The target is a DUF3717 domain-containing protein from Bacteria, and the binder is a nanobody; residues are numbered sequentially along each chain.

Target sequence: MPTFDEIKKALNTCMVAEPAVDFVLSKDANQLCTVFAEMMHFKQTERPLGTLSDKQVIAYQRWRDSMK

Starting nanobody, the first reference: QVQLVESGGGLVQAGDSLRLSCAASGRPGITLNTGWFRQALGKEREFVAVIFAITGATYYTDSVKGRFTISRDNAKNTVYLQMNSLKPEDTAVYYCARDTIYIDPETGELVAAEYWGQGTQVTVSS

Predicted structure:
């Protein structure tokens, strides 16, 4: 179950590797930012994977795995 | 730095409408969300409404659902709160707030920042 810090780290890694161009985020960064923004606003420390869309899960797994 | 300036507050009668605006200046990074909060005299600040920048999704506190609408105009970098069917219980100072992120160029780390406006008074008389 991804924590807020794990989502933040995945988003950080994604944005460094795939920087925004003219304030337009990459596809994966958009998915991760959506989750990150919700967790910040609703003060969620953990987010069950079952509550994420398929695209959000795929983006998270891709960038979580790339940090190894 | 982002500066947020609220406008549109005032004194109205119950049943009236008001439209609040939250104009932002500056470009510190990617906007995550913009929201409205309110604080009545002697009470804690409470959430009213939020709009998420990427998806456009909106959320409202229960007491304003069906009466208030949050919307945005990206070209003007402005978020609105349309307040219909106002009640005396809606009397408060209304604040807008915005969450943003950017990558710090010196550290490579994601930074989240929260910005608040100074507030605008809304007073609803019976």

Both the structures and the verdicts on whether an edit helps or hurts binding come from computation, not from measurement.

## Round 1: Tyr59 and Leu110

The edits are tryptophan in place of Tyr59 (CDR2) and tyrosine in place of Leu110 (CDR3). Together they are predicted to impair binding severely, so the reference stays. In the reference, Tyr59 rests against the target's Phe42. Leu110 sits among the target's Lys8, Leu11, Asn12 and Phe36, and its backbone hydrogen-bonds to Asn12. The variant has no reliable modelled pose, so its new contacts are unknown. Tyrosine is larger and more polar than leucine, which may suit this greasy site poorly, but the pair doesn't show which edit does the harm.

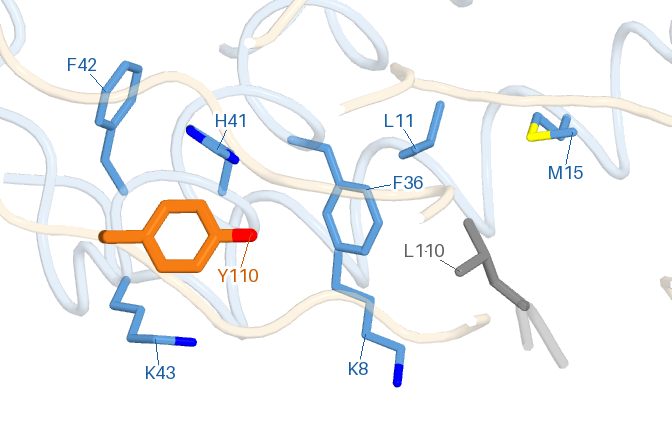
Tyrosine in place of Leu110, laid onto the earlier pose, with the old side chain gray, the new one orange and target residues including Leu11, Met15 and Phe36 blue. Throughout, dashed lines are the polar contacts of just the one model drawn; some don't hold up in repeat predictions, and the text doesn't count them.

## Round 2: Leu32

The edit is tyrosine in place of Leu32, in CDR1. It scores far below the reference, which is kept. Leu32 touches the target's Phe36 and Ala37, a nonpolar contact that suits a compact aliphatic side chain. The model gives no dependable placement for Tyr32. A likely reason is that the bulkier ring, with its polar hydroxyl, is hard to accommodate here.

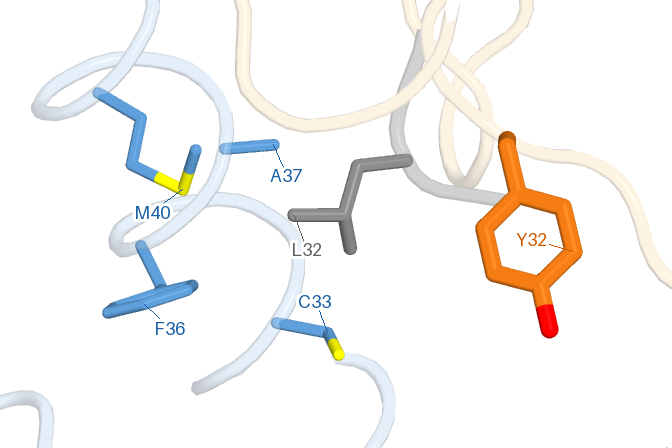
Tyrosine in place of Leu32, laid onto the earlier pose, near the target's Cys33, Phe36, Ala37 and Met40.

## Round 3: Arg27 and Tyr59

This round puts tyrosine in place of Arg27 (CDR1) and leucine in place of Tyr59 (CDR2). The pair is strongly disfavored by the calculation, and the reference is unchanged. Arg27 lies against the target's Phe23, and Tyr59 against its Phe42. The leucine edit removes an aromatic ring that can stack with or pack against Phe42, which may contribute to the loss. With two edits and no trustworthy pose, the blame can't be divided.

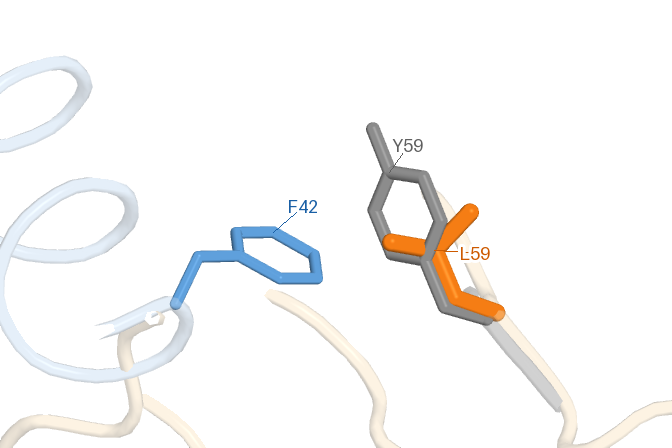
Leucine in place of Tyr59, laid onto the earlier pose, beside the target's Phe42.

## Round 4: Asp99

The edit is phenylalanine in place of Asp99, in CDR3. The modelled interface deteriorates sharply, and the edit is dropped. Asp99 contacts the target's Met40. A hydrophobic ring might seem a natural partner for methionine, yet the prediction offers no settled pose for it. Perhaps a large, rigid ring is simply awkward at this spot.

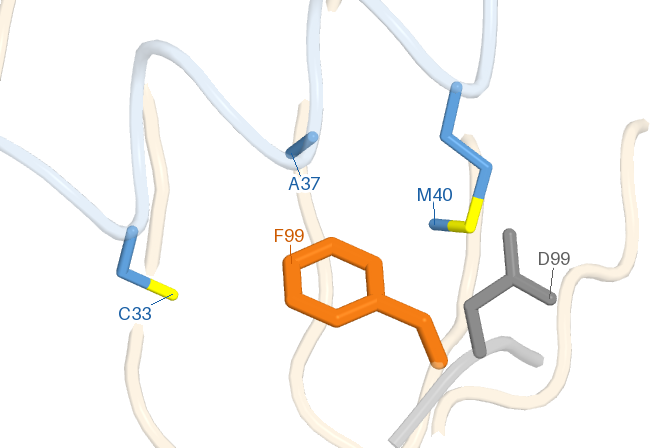
Phenylalanine in place of Asp99, near the target's Cys33, Ala37 and Met40.

## Round 5: Ile101

The edit is serine in place of Ile101, in CDR3. It is predicted to impair binding by a wide margin, and isoleucine stays. Ile101 fills a nonpolar site formed by the target's Met15, Cys33 and Phe36. Serine is small and polar, so it probably gives up most of that hydrophobic contact. No confident model of the variant exists to show what replaces it.

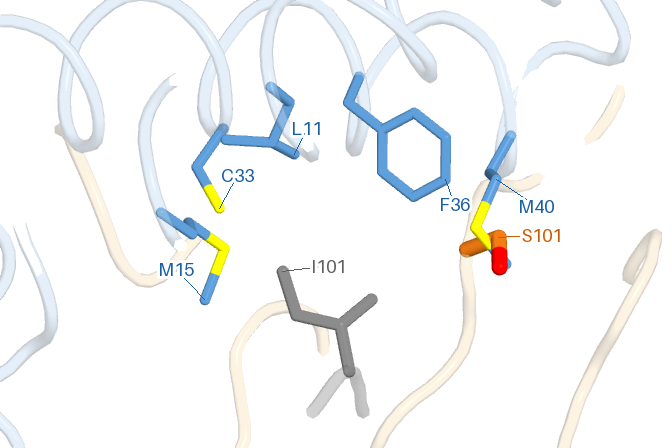
Serine in place of Ile101, laid onto the earlier pose, with the target's Leu11, Met15, Cys33, Phe36 and Met40.

## Round 6: Ile54 and Tyr59

The edits are serine in place of Ile54 and valine in place of Tyr59, both in CDR2. The combination scores far below the reference and isn't carried forward. Ile54 meets the target's Cys33, while Tyr59 meets its Phe42. Both replacements are smaller, so lost hydrophobic surface is a reasonable suspicion. The variant's pose is too uncertain to confirm this, and the edits aren't separated.

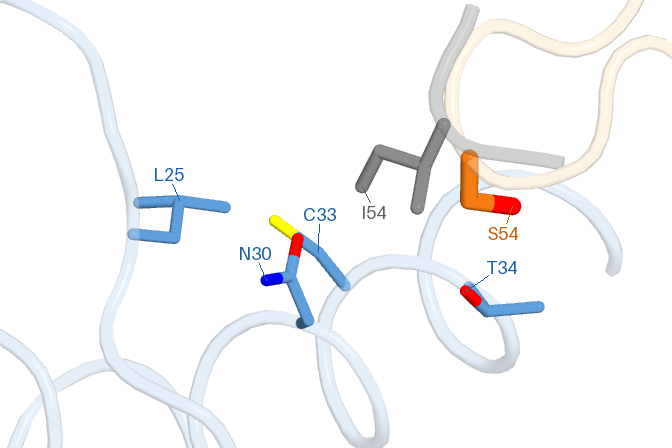
Serine in place of Ile54, laid onto the earlier pose, around the target's Leu25, Asn30, Cys33 and Thr34.

## Round 7: Ile103 and Leu110

Here leucine takes the place of Ile103 and phenylalanine that of Leu110, both in CDR3. The calculation heavily disfavors the pair, so the reference holds. Phe110 keeps every contact Leu110 had: the target's Lys8, Leu11, Asn12 and Phe36, plus the backbone hydrogen bond to Asn12. Leu103, however, touches only Val16, where Ile103 also reached Asn12 and Met15. The visible loss is therefore at position 103, although the larger ring at 110 could still carry a cost that the contacts don't show.

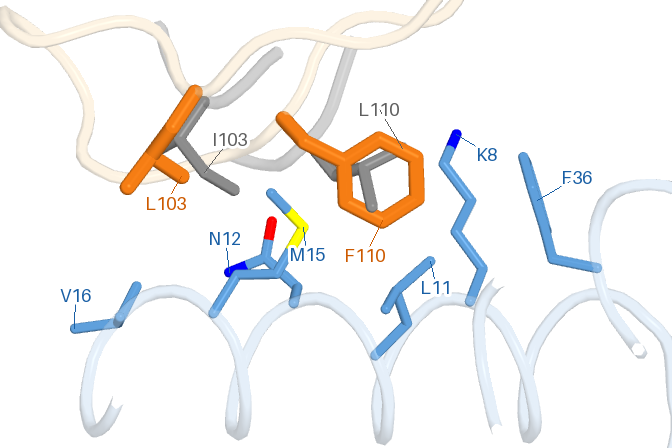
Leucine in place of Ile103 and phenylalanine in place of Leu110, with the target's Lys8, Leu11, Asn12, Met15, Val16 and Phe36.

## Round 8: Ala113

The edit is glutamate in place of Ala113, near the end of CDR3. It is predicted to improve binding, and the design carrying Glu113 becomes the new reference. Neither alanine nor glutamate makes a lasting contact with the target, so the contacts don't explain the gain.

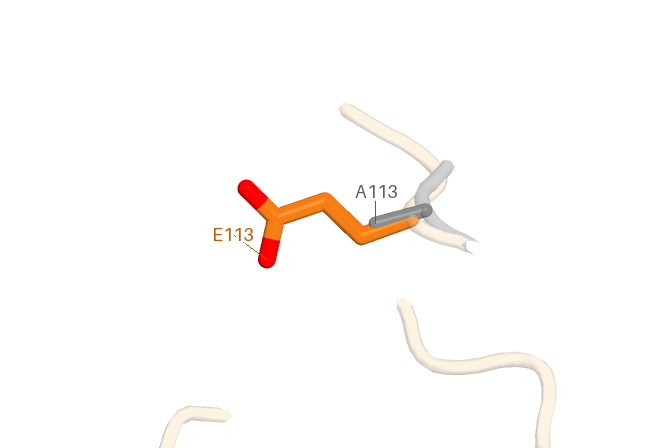
Glutamate in place of Ala113, with no target residue close enough to be drawn.

## Round 9: Gly108 and Leu110

Added to the Glu113 design, the edits are serine in place of Gly108 and tyrosine in place of Leu110, both in CDR3. The modelled interface deteriorates badly, and neither is kept. Both positions lose their backbone hydrogen bonds to the target's Asn12. Ser108 only grazes Val16, and Tyr110 trades Leu11, Asn12 and Phe36 for Met15. Nearby, Ile103 loses Asn12 and Val16. The loop seems to have shifted, but the pair doesn't reveal which edit moves it.

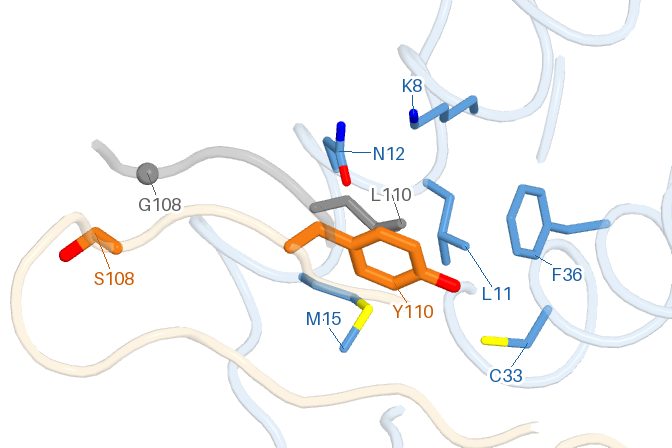
Serine in place of Gly108 and tyrosine in place of Leu110, near the target's Lys8, Leu11, Asn12, Met15, Cys33 and Phe36.

## Round 10: Phe52 and Ile103

The edits are leucine in place of Phe52 (CDR2) and proline in place of Ile103 (CDR3). They are predicted to impair binding greatly, leaving the reference as it was. Phe52 covers the target's Ala37, Glu38, His41 and Phe42; Ile103 covers Asn12, Met15 and Val16. Leucine lacks the aromatic ring, and proline restricts the backbone, so either could plausibly hurt. The model settles on no clear pose that would tell them apart.

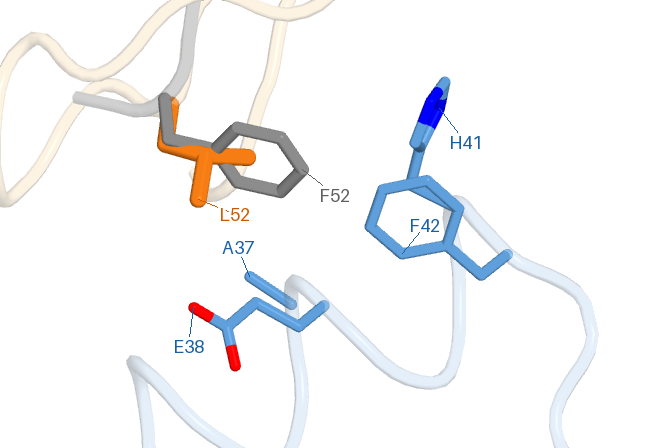
Leucine in place of Phe52, near the target's Ala37, Glu38, His41 and Phe42.

## Round 11: Gly108

The edit is methionine in place of Gly108, in CDR3. It scores level with the reference, which stays in place. The backbone hydrogen bond to the target's Asn12 survives, and the new side chain adds contact with Val16. That extra nonpolar contact brings no predicted benefit, and the contacts don't say why.

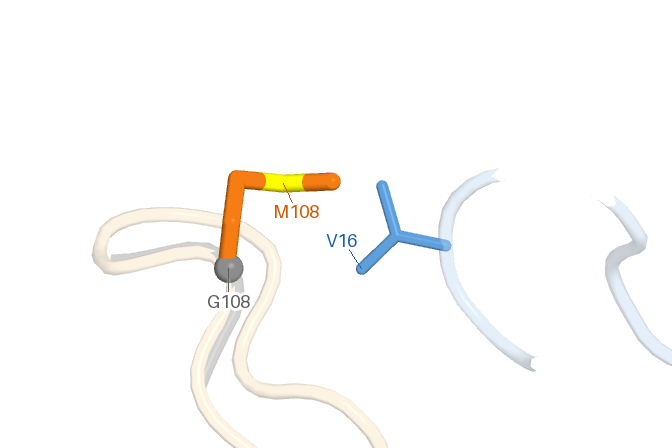
Methionine in place of Gly108, beside the target's Val16.

## Round 12: Ile103

The edit is tyrosine in place of Ile103, in CDR3. On its own it is predicted to impair binding severely, and isoleucine remains. Tyr103 keeps Val16 but loses the target's Asn12 and Met15. Its neighbors rearrange too: Ile101 leaves Met15, while Leu110 gains Met15 but gives up Phe36. The larger, more polar side chain probably doesn't fit the space that isoleucine fills.

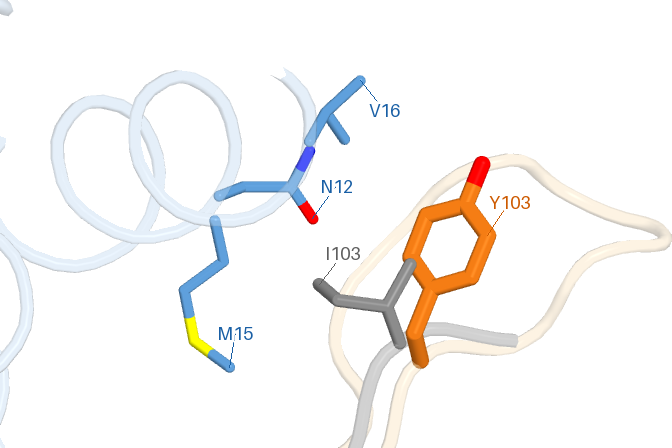
Tyrosine in place of Ile103, near the target's Asn12, Met15 and Val16.

## Round 13: Phe52

The edit is threonine in place of Phe52, in CDR2. It falls far below the reference in the calculation and is discarded. Phe52's contacts with the target's Ala37, Glu38, His41 and Phe42 all disappear, and Thr52 makes no steady ones. The binder's Asn33 gains contact with Ala37 and a side-chain hydrogen bond to that residue's backbone, while Ile103 loses Asn12. The new polar contact evidently doesn't make up for the missing ring, whose broad nonpolar surface threonine can't supply.

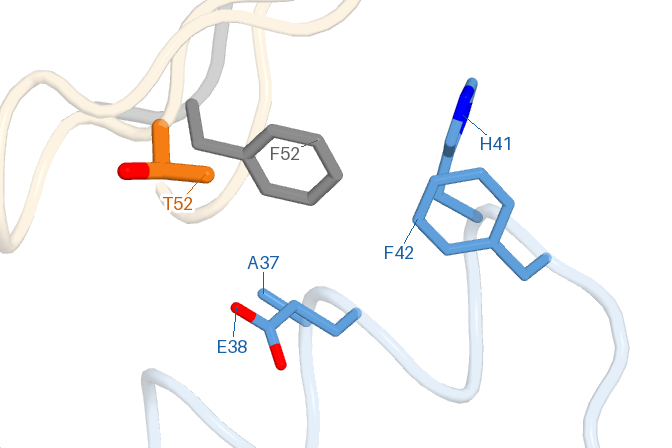
Threonine in place of Phe52, with the target's Ala37, Glu38, His41 and Phe42.

## Round 14: Ile54 and Leu110

The edits are asparagine in place of Ile54 (CDR2) and glutamine in place of Leu110 (CDR3). Binding is predicted to suffer heavily, and the reference stands. Asn54 exchanges contact with the target's Cys33 for hydrogen bonds to Asn30 and Thr34. Gln110 touches Lys8 and Asn12 but loses Leu11, Phe36 and the backbone hydrogen bond to Asn12. Ala112 also leaves Met40. Polar groups replacing greasy ones may explain the loss, though the shares of the two edits are unknown.

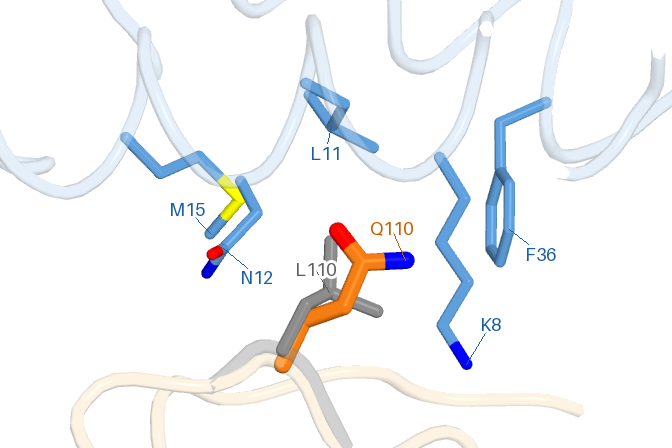
Glutamine in place of Leu110, near the target's Lys8, Leu11, Asn12, Met15 and Phe36.

## Round 15: Pro28 and Asp99

The edits are glycine in place of Pro28 (CDR1) and arginine in place of Asp99 (CDR3). Together they are favored by the calculation, and both join Glu113 in the new reference. Position 28 has no steady target contact before or after. Arg99 still touches the target's Met40, as Asp99 did, and the binder's Arg27 gains contact with Phe23. Arginine's long, flexible chain may suit Met40 better than a rigid ring would, but the gain belongs to the pair and can't be assigned to either edit.

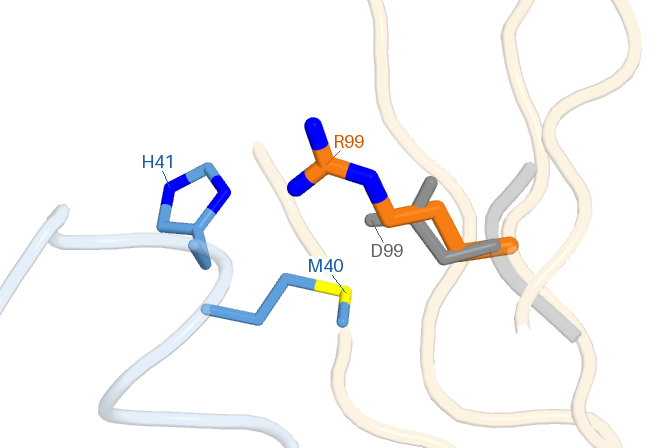
Arginine in place of Asp99, near the target's Met40 and His41.

## Round 16: Leu32 and Ile54

The edits are glutamine in place of Leu32 (CDR1) and threonine in place of Ile54 (CDR2). The pair scores far below the reference, so neither is adopted. Gln32 moves from the target's Phe36 and Ala37 to Cys33. Thr54 loses Asn30 and Cys33 without finding a steady replacement, and Phe52 loses Phe42. Two hydrophobic side chains become more polar at once, a probable cause that can't be split between them.

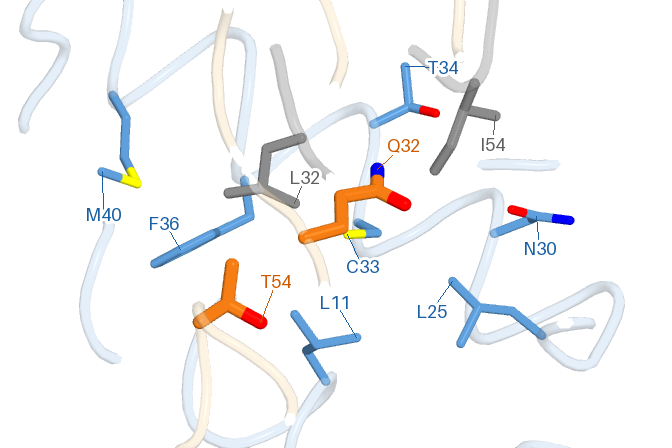
Glutamine in place of Leu32 and threonine in place of Ile54, with target residues including Asn30, Cys33, Phe36 and Met40.

## Round 17: Ala53

The edit is serine in place of Ala53, in CDR2. Predicted binding is essentially unchanged, and alanine stays in the reference. Neither side chain makes a steady contact with the target. A small, mildly polar substitution away from the contact surface would be expected to matter little.

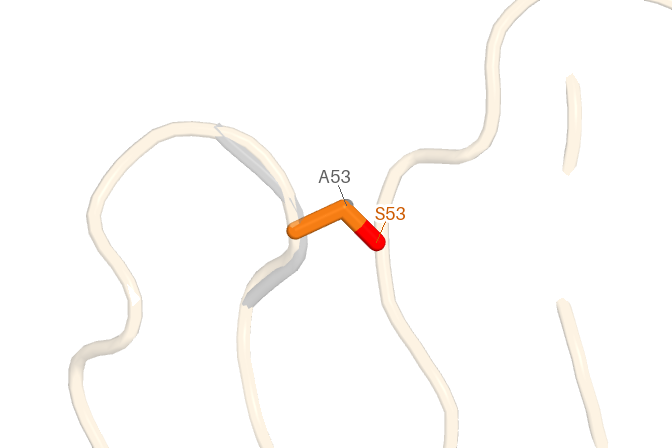
Serine in place of Ala53, with no target residue close enough to be drawn.

## Round 18: Asn33

The edit is tyrosine in place of Asn33, in CDR1. The calculation rates it on a par with the reference, and it isn't carried forward. Asn33 makes only slight contact with the target's Ala37 and His41, whereas Tyr33 lies firmly against both and adds Met40. More contact doesn't become a better prediction here; an unseen cost may offset it, but the contacts don't identify one.

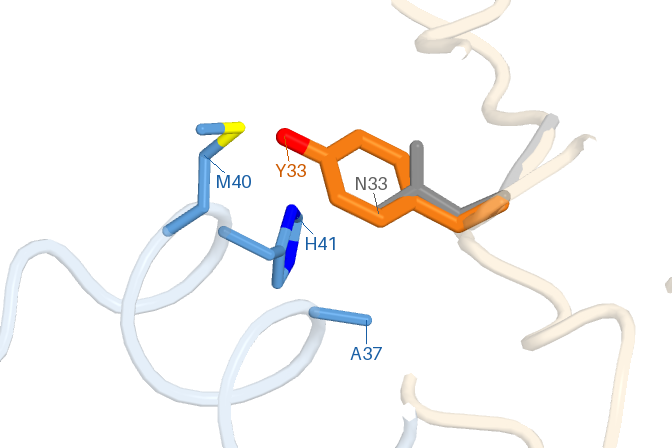
Tyrosine in place of Asn33, near the target's Ala37, Met40 and His41.

## The final design

The overall best is the reference from Round 15, carrying Gly28, Arg99 and Glu113. It is predicted to bind far better than the starting nanobody.

Final nanobody: QVQLVESGGGLVQAGDSLRLSCAASGRGGITLNTGWFRQALGKEREFVAVIFAITGATYYTDSVKGRFTISRDNAKNTVYLQMNSLKPEDTAVYYCARRTIYIDPETGELVAEEYWGQGTQVTVSS

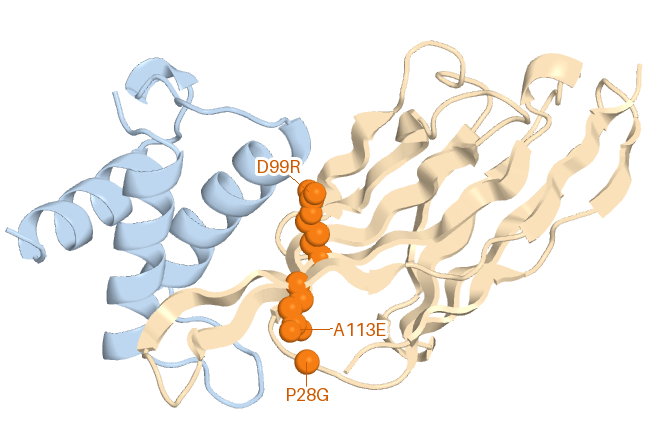
The whole final complex, with the target pale blue, the binder pale orange and the side chains that differ from the start shown as orange spheres.

## What this target wants from a binder

The predictions favor a mostly hydrophobic surface against the target's helices. The clearest evidence comes from edits tried alone. Position 52 wants phenylalanine's broad ring against Ala37, Glu38, His41 and Phe42; threonine loses all of it. Positions 101 and 103 favor isoleucine around Met15 and its neighbors, since serine at 101 and tyrosine at 103 both fare badly. Position 32 favors leucine over tyrosine against Phe36 and Ala37.

Other lessons are less certain because the edits came in pairs. Leucine at 110, isoleucine at 54 and tyrosine at 59 are the safer choices, as every pair that replaces one of them scores much worse. At 110, the backbone hydrogen bond to Asn12 also seems worth preserving, although keeping it isn't sufficient.

Position 99, facing Met40, disfavors phenylalanine but accepts arginine, at least alongside Gly28. Glutamate at 113 helps without touching the target. Methionine at 108, serine at 53 and tyrosine at 33 are tolerated without gain. What to avoid, then, is placing polar or ill-fitting side chains in the hydrophobic core of the interface, or assuming that an added contact must strengthen binding.